# Reading side-chain swaps in a minibinder for a UPF0102 protein

How does a small helical protein cover exposed leucines when charged side chains and open loops lie right beside them? The greasy groups favor burial, while their polar neighbors need either water or a suitable partner. That is the problem posed by this site on UPF0102 protein J4G03_07025, from Gemmatimonadota.

Target sequence: MLRLPTGSRKGHCLPPDPNRLTRQELGRLGEDLAVRALEESGHEVLARNWRDGRNELDIVARREQTVAFVEVKTRRPGVQPAEEGLTPGQRRRLSAVAGAWIKANPRAGSDFAFDVVTVHIGPSGSAQIRHIPEAFYGDDC

Starting minibinder, 64 residues: SKKDEEYEEFIYAQAVKATRKAAKKDKKASLKELLAVFKLTLNKYAKEARKQGYKINMNVKVVQ

A model of the two together, with the target as the first chain:
Amino acid sequence: MLRLPTGSRKGHCLPPDPNRLTRQELGRLGEDLAVRALEESGHEVLARNWRDGRNELDIVARREQTVAFVEVKTRRPGVQPAEEGLTPGQRRRLSAVAGAWIKANPRAGSDFAFDVVTVHIGPSGSAQIRHIPEAFYGDDC
Amino acid sequence: SKKDEEYEEFIYAQAVKATRKAAKKDKKASLKELLAVFKLTLNKYAKEARKQGYKINMNVKVVQ
Repeated sequence: MLRLPTGSRKGHCLPPDPNRLTRQELGRLGEDLAVRALEESGHEVLARNWRDGRNELDIVARREQTVAFVEVKTRRPGVQPAEEGLTPGQRRRLSAVAGAWIKANPRAGSDFAFDVVTVHIGPSGSAQIRHIPEAFYGDDC
Repeated sequence: SKKDEEYEEFIYAQAVKATRKAAKKDKKASLKELLAVFKLTLNKYAKEARKQGYKINMNVKVVQ
């Protein structure tokens, strides 16, 4: 009988840790897969998990002269597909941290875009990875 | 059953961790190669669980 490797300490045969795989760890896998997908489509990844204060850019990638600020949304099997849209507050925060990155990297490119990559990972090893270019415009910045 | 579902979650977690480890170890590994690591790890643990009598359903449909 294969034993569950959870650190159950109080409920003996019960798993006390229902989130053995954290959402953060799943999100990091989604980012790893997104990086590979972006590279295979001709992008150069310039930064990952770049921070300016409390705000973070998941991936900064360049193709030709366009720098894309990419938000990665990851879902496990059996969960509703990731929402492709961002709230106005999320857009403002992403636009602000993108501006900080541009100031720190003034020669990186001549065009800037905000993209979304959705990652749905299947239980049989399949995955659907969708790159949605120009998912929103930074006019609110 | 609930124990089967808990074991499915464990298997899924192992596949995620193995795939992340592979991605870190080989930055040139392709997307296809990483997904192969994911699938092989799932199959390895599912086969072991079935030998022990668990009913493992790892064909959960991916919603597009």

The binder lays two helices across the target's Leu21, Leu29 and Leu33, reaching toward its loops at Pro77 and Gly125. Each mutant is made from the best design so far, called the working design, and compared with it. All structures and binding changes here are computed, with nothing measured at the bench.

## 1. Y7K

Binder Tyr7, in the first helix, has no lasting contact with the target. Does making it a lysine matter?

Prediction: The mutant scores level with the working design and is not kept. Lys7 also finds no steady partner, but the binder shifts, bringing its Glu9 against target Leu21 and breaking the salt bridge from its Arg20 to target Asp32. These gains and losses may cancel.

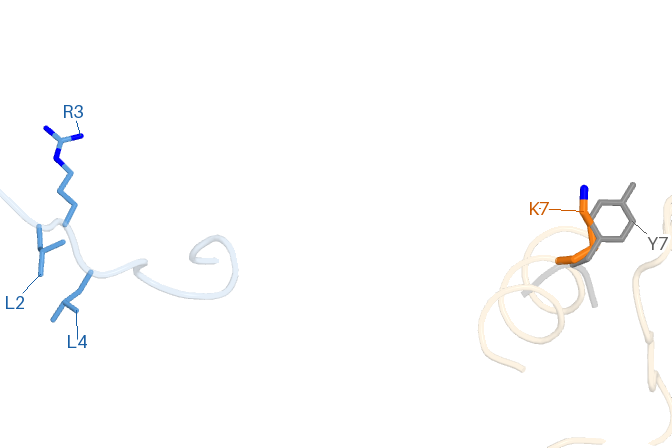
Y7K near target Leu2, Arg3 and Leu4, with the old side chain gray, the new one orange and target residues blue. In every panel, a dashed line is a polar contact in that particular model; the text follows the consensus of the predictions, so the two can differ.

## 2. Y12R

Binder Tyr12, in the first helix, rests on target Pro77. Can arginine stand in for the ring?

Prediction: The swap is expected to hurt. Arg12 still meets Pro77, though the binder changes position. An aromatic ring probably suits the proline better than a flexible cation does, especially with target Arg76 next door.

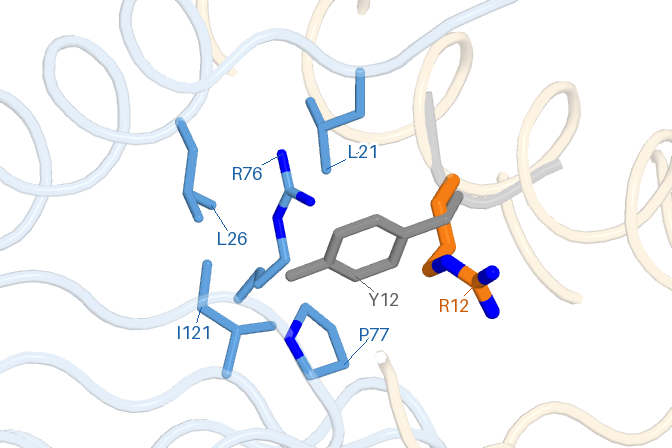
Y12R among target Leu21, Leu26, Arg76, Pro77 and Ile121.

## 3. T19Y

Further along that helix, binder Thr19 lies against target Leu29. What happens with a much larger tyrosine there?

Prediction: By the model, this mutant is far less likely to bind. No reliable placement emerges, so there are no new contacts to read. Plausibly the ring cannot fit where the two helices meet.

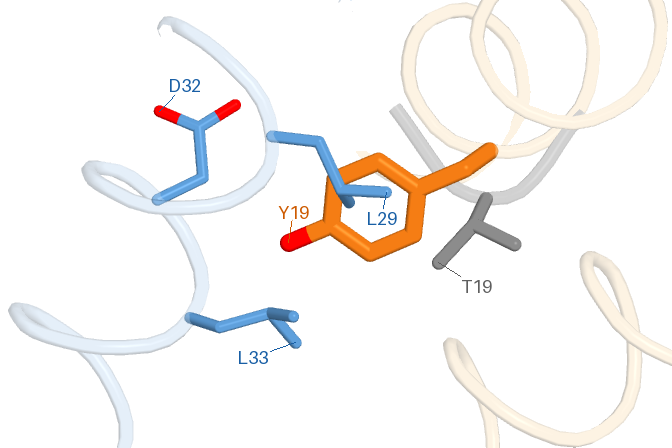
T19Y beside target Leu29, Asp32 and Leu33.

## 4. F10Y/K39W

Binder Phe10, in the first helix, has no steady partner, while Lys39, in the second, leans on target Gly125. What do an added hydroxyl and an indole ring do?

Prediction: The modelled interaction gets weaker. Tyr10 reaches target Pro18 and Asn19, and Trp39 keeps Gly125 while hydrogen-bonding to the backbone of target Ser124. The binder also shifts, so the added contacts may come at the expense of overall fit.

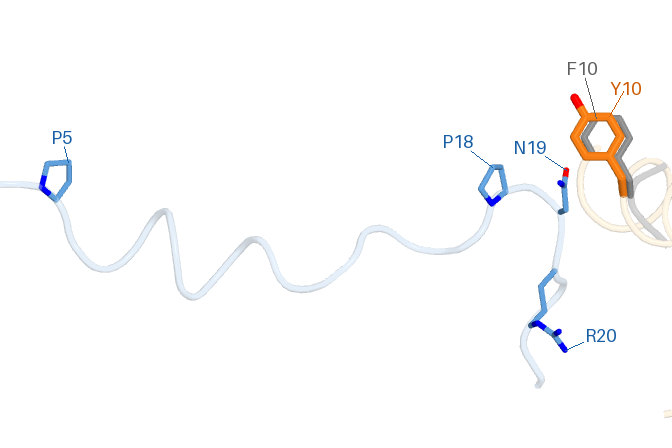
F10Y near target Pro5, Pro18, Asn19 and Arg20.

## 5. K27Y/F38N

Binder Lys27, in the loop between the helices, grazes target Arg36, and Phe38, in the second helix, covers target Ile121 and Gly125. How do tyrosine and asparagine fare in their places?

Prediction: The pair is predicted to destabilize the complex greatly. Tyr27 holds no contact, and Asn38 only brushes the residues that phenylalanine covered. Asparagine may be too short to span the gap, although neither swap is tested alone.

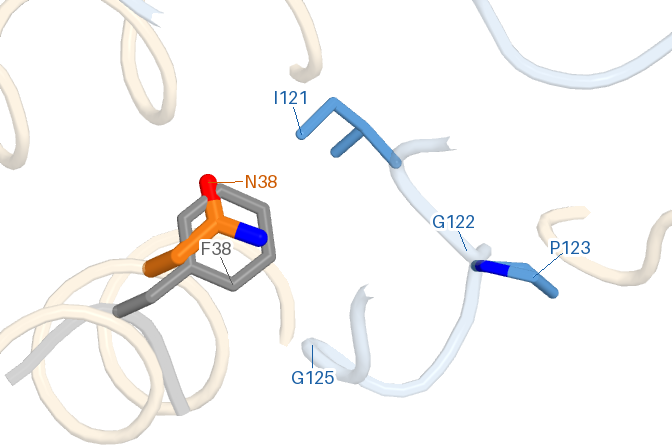
F38N facing target Ile121, Gly122, Pro123 and Gly125.

## 6. Y12F/F38Q

Binder Tyr12 sits on target Pro77, and binder Phe38 on target Ile121 and Gly125. What if the first sheds its hydroxyl and the second becomes glutamine?

Prediction: The pair is predicted to stabilize the complex, and this mutant becomes the working design. Phe12 nestles among target Leu21, Leu26, Arg76, Pro77 and Ile121, while Gln38 hydrogen-bonds to the backbone of Gly125. The plain ring probably settles better into this largely nonpolar pocket, and glutamine, one carbon longer than asparagine, can reach the loop. The credit cannot be divided between them.

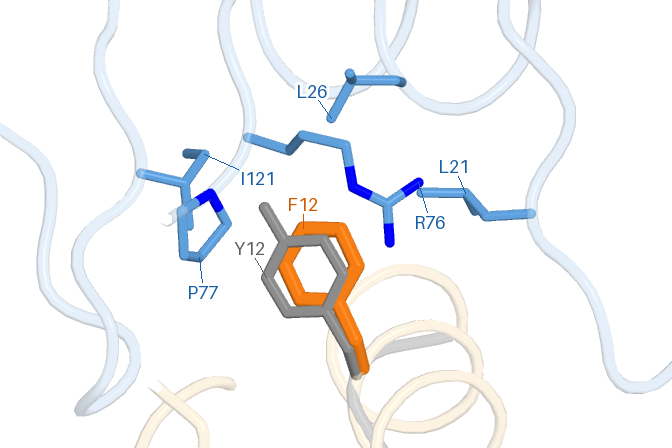
Y12F among target Leu21, Leu26, Arg76, Pro77 and Ile121.

## 7. V16I

Binder Val16, in the first helix, touches target Leu21 and Leu29. Does isoleucine's extra carbon change anything?

Prediction: The modelled interaction is essentially unchanged, and valine stays. Ile16 meets the same leucines, suggesting that either beta-branched hydrophobic side chain serves this patch.

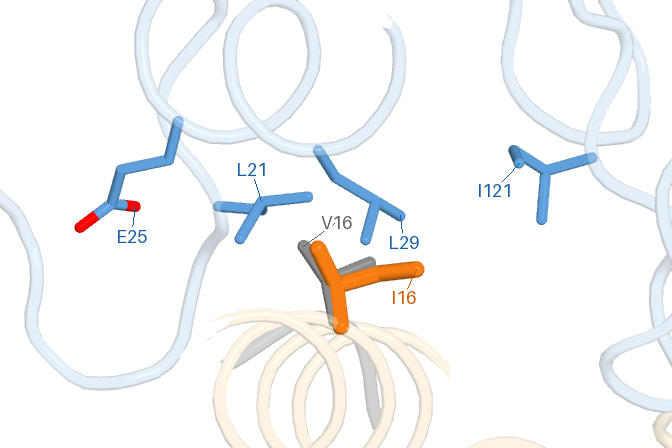
V16I beside target Leu21, Glu25, Leu29 and Ile121.

## 8. K27L/L31S

Binder Lys27 skims target Arg36. Binder Leu31, early in the second helix, fits against target Leu33, Ala37 and Ile129, with its backbone bonded to target Glu40. What follows from leucine at 27 and serine at 31?

Prediction: This mutant scores far below the working design. Ser31 keeps the backbone bond and adds a hydrogen bond to Glu40 but gives up the nonpolar packing, while Leu27 only grazes the target. The uncovered hydrophobic patch is the likeliest cost, though the swaps are not separated.

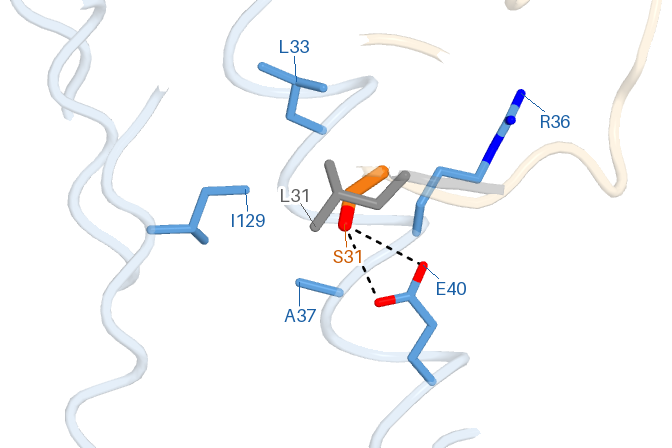
L31S near target Leu33, Arg36, Ala37, Glu40 and Ile129.

## 9. T19V

Binder Thr19 contacts target Leu29. Valine has nearly the same shape, with a methyl in place of the hydroxyl. Which does the site prefer?

Prediction: Valine is expected to hurt badly. It still touches Leu29, but the binder shifts and loses contacts with target Leu4, Asn19 and Ser126. The local packing does not explain so large an effect. Since tyrosine also fares poorly, threonine's small size and polarity may matter together.

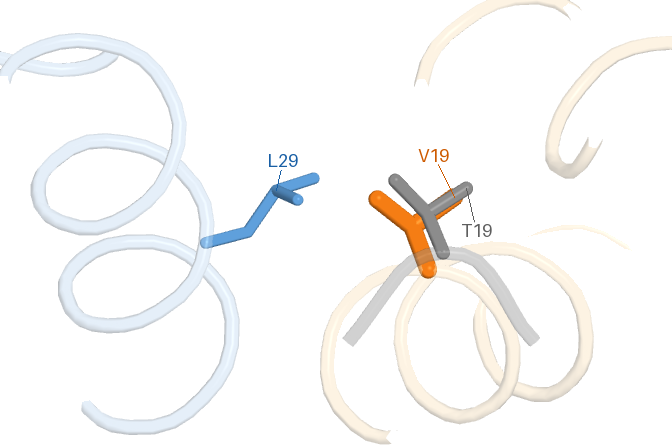
T19V next to target Leu29.

## 10. Y7F/A23K

In the working design, binder Tyr7 touches target Leu2 and Leu4. Binder Ala23, late in the first helix, abuts target Asp32 and hydrogen-bonds through its backbone to target Arg36. What do phenylalanine at 7 and lysine at 23 bring?

Prediction: Binding becomes much less likely, by the model, which finds no convincing arrangement. Lysine might seem a natural partner for Asp32, but it may lack room. The lost tyrosine hydroxyl could also contribute.

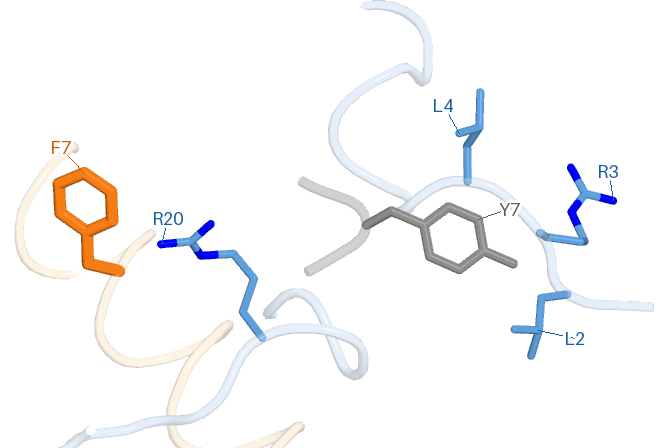
Y7F laid onto the working design's pose, near target Leu2, Arg3, Leu4 and Arg20.

## 11. F12Y/Y45Q

Binder Phe12 occupies the pocket that includes target Leu26 and Pro77, and Tyr45, in the second helix, touches target Leu2. What if position 12 regains its hydroxyl while 45 becomes glutamine?

Prediction: The modelled interaction gets much weaker. Tyr12 keeps most of the pocket but loses Leu26, Gln45 has no steady partner, and other contacts with the target's N-terminus disappear. This fits a pocket that disfavors the hydroxyl, but removing the ring at 45 may matter too.

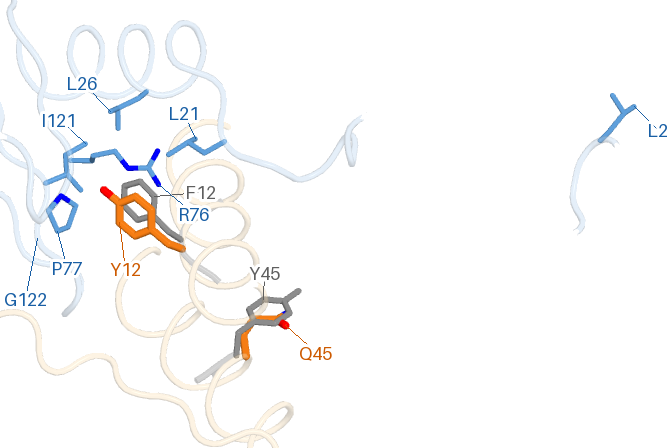
F12Y/Y45Q with target Leu2, Leu21, Leu26, Arg76, Pro77 and Ile121.

## 12. A29D/N59D

In the binder's loops, Ala29 hydrogen-bonds through its backbone to target Arg36, and Asn59 lies on target Pro123. How does aspartate do at both positions?

Prediction: The mutant scores below the working design. Asp29 keeps the backbone bond without gaining a salt bridge, and Asp59 only brushes target Pro123 and Ser124. Contacts with target Leu2 and Leu4 also fade. The new charges seem to gain nothing that offsets the looser packing.

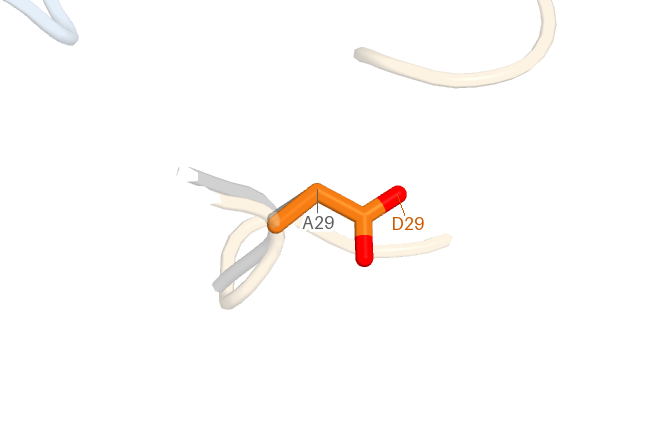
A29D, with no target residue close enough to be drawn.

## 13. A23L

Binder Ala23 sits against target Asp32, its backbone bonded to target Arg36. What about leucine, larger but uncharged?

Prediction: This swap alone is predicted to destabilize the complex severely, leaving no dependable binding geometry. Taken with the earlier mutant carrying lysine here, it suggests a close approach with room only for a small side chain.

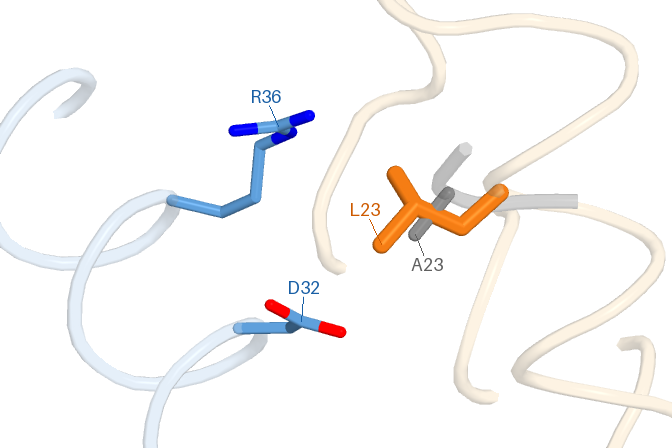
A23L beside target Asp32 and Arg36.

## 14. S30N/L31F

Binder Ser30, in the connecting loop, lightly touches target Glu40, and its neighbor Leu31 covers target Leu33, Ala37 and Ile129. How are asparagine and phenylalanine received?

Prediction: Together they are expected to hurt greatly, and the binder cannot be placed with confidence. Phenylalanine is hydrophobic, but its rigid ring may not fit where leucine does. An effect of Asn30 on the start of the helix cannot be excluded.

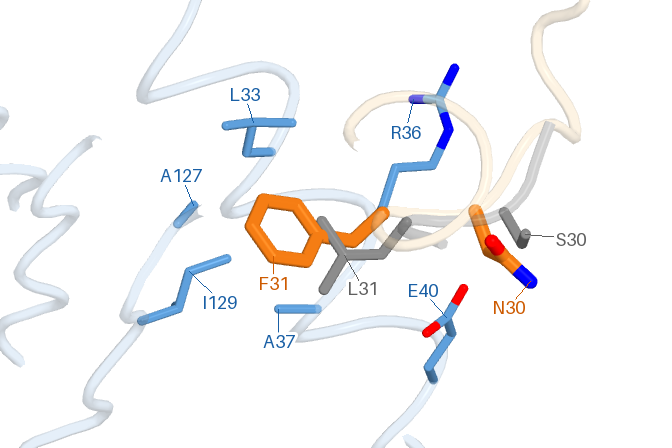
S30N/L31F laid onto the working design's pose, near target Leu33, Ala37, Glu40 and Ile129.

## 15. V16E

Binder Val16 meets target Leu21 and Leu29. What does a negatively charged glutamate do there?

Prediction: The mutant scores far below the working design, with no trustworthy bound structure. Burying a carboxylate against leucines is probably costly, and nearby target Glu25 could add repulsion.

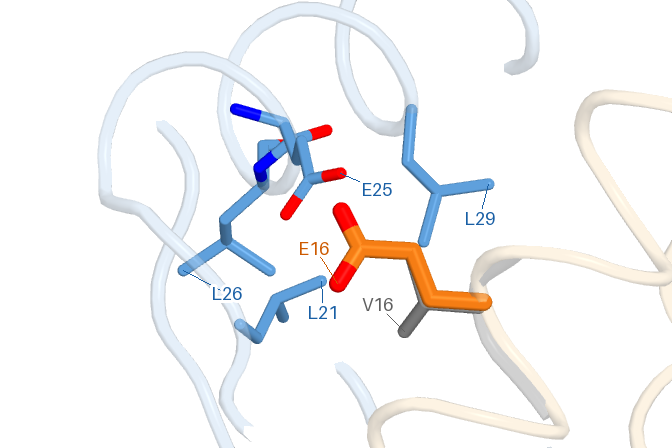
V16E laid onto the working design's pose, beside target Leu21, Glu25, Leu26 and Leu29.

## 16. E6W/K39Y

Binder Glu6, early in the first helix, touches target Pro5, and binder Lys39 lies along target Gly125 and Ser126. What happens when both charges give way to aromatic rings?

Prediction: The model makes this mutant less likely to bind. Trp6 moves to target Leu14 and Asp17, Tyr39 moves to target Ser124, and some contacts with target Leu2 and Leu4 vanish. Both mutants with a ring at 39 fare worse, hinting that lysine suits this loop better, though each carries another swap.

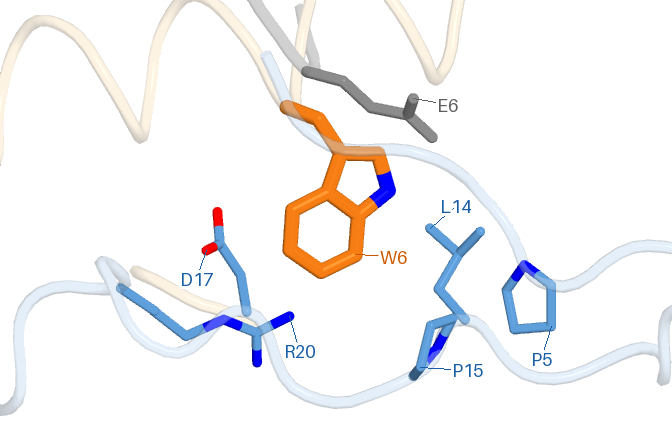
E6W near target Pro5, Leu14, Pro15, Asp17 and Arg20.

## 17. F12L/V16L

Binder Phe12 fills the pocket between target Leu21 and Pro77, and binder Val16, a turn away, touches target Leu21 and Leu29. Can leucine do both jobs?

Prediction: The modelled interaction becomes far weaker, and no clear docking position remains. Both positions stay hydrophobic, so shape probably matters: leucine lacks phenylalanine's flat face and branches further out than valine or isoleucine. Either swap could be responsible.

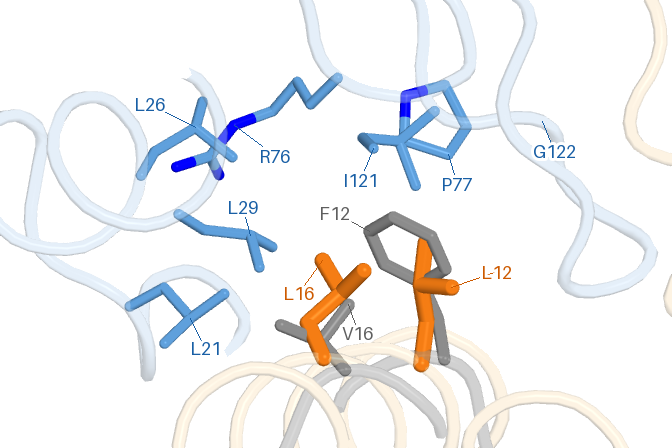
F12L/V16L laid onto the working design's pose, among target Leu21, Leu26, Leu29, Pro77 and Ile121.

## 18. K17R

Binder Lys17, in the first helix, hydrogen-bonds to the backbone of target Pro18. Does arginine, with the same charge, behave differently?

Prediction: The swap is expected to help, and it joins the working design. Arg17 bonds to the backbones of target Pro18 and Arg20 and forms a salt bridge with target Glu25. Its broad guanidinium group can engage several partners at once, which apparently outweighs some lost packing on target Leu2 and Leu4.

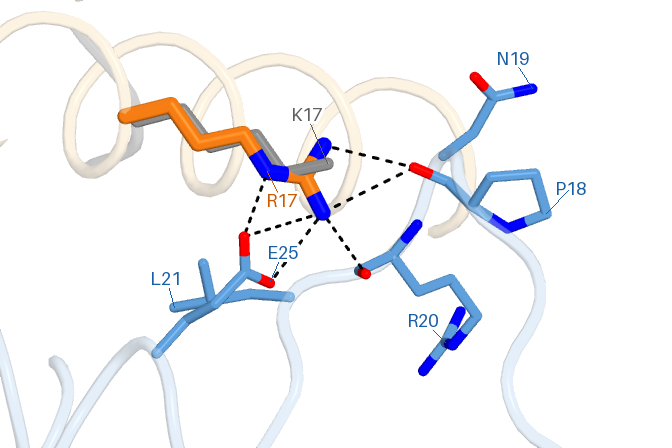
K17R beside target Pro18, Asn19, Arg20, Leu21 and Glu25.

## What this target wants

The best design overall carries Y12F/K17R/F38Q. It scores far above the starting design, and its interface is predicted with confidence.

Final sequence: SKKDEEYEEFIFAQAVRATRKAAKKDKKASLKELLAVQKLTLNKYAKEARKQGYKINMNVKVVQ

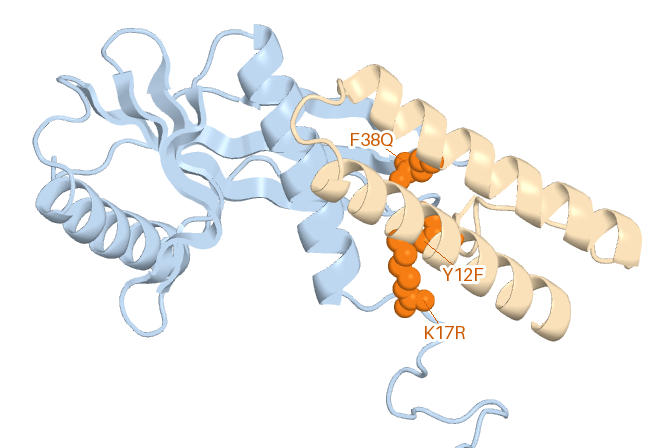
The final complex, with the target pale blue, the binder pale orange and the Y12F/K17R/F38Q side chains as orange spheres.

The predictions favor a hydrophobic core with closely matched shapes. On the binder, that means phenylalanine at 12 for the pocket by target Pro77, valine or isoleucine at 16 for target Leu21 and Leu29, and leucine at 31 for target Leu33 and Ile129. Where the binder passes close to the target's helix, they favor keeping threonine at 19 and alanine at 23.

Around that core, they favor polar side chains long enough to reach exposed target backbone: arginine at 17, which also pairs with target Glu25, and glutamine at 38, whose support comes only alongside binder Phe12. The binder's own backbone holds target Arg36 and Glu40.

The modelled results argue against charge at 12 or 16, bulk at 19 or 23, and even the similarly sized valine at 19. Less directly, paired swaps argue against serine or phenylalanine at 31, asparagine at 38 and aromatic rings at 39. A new contact appears useful only when the rest of the binder stays well seated.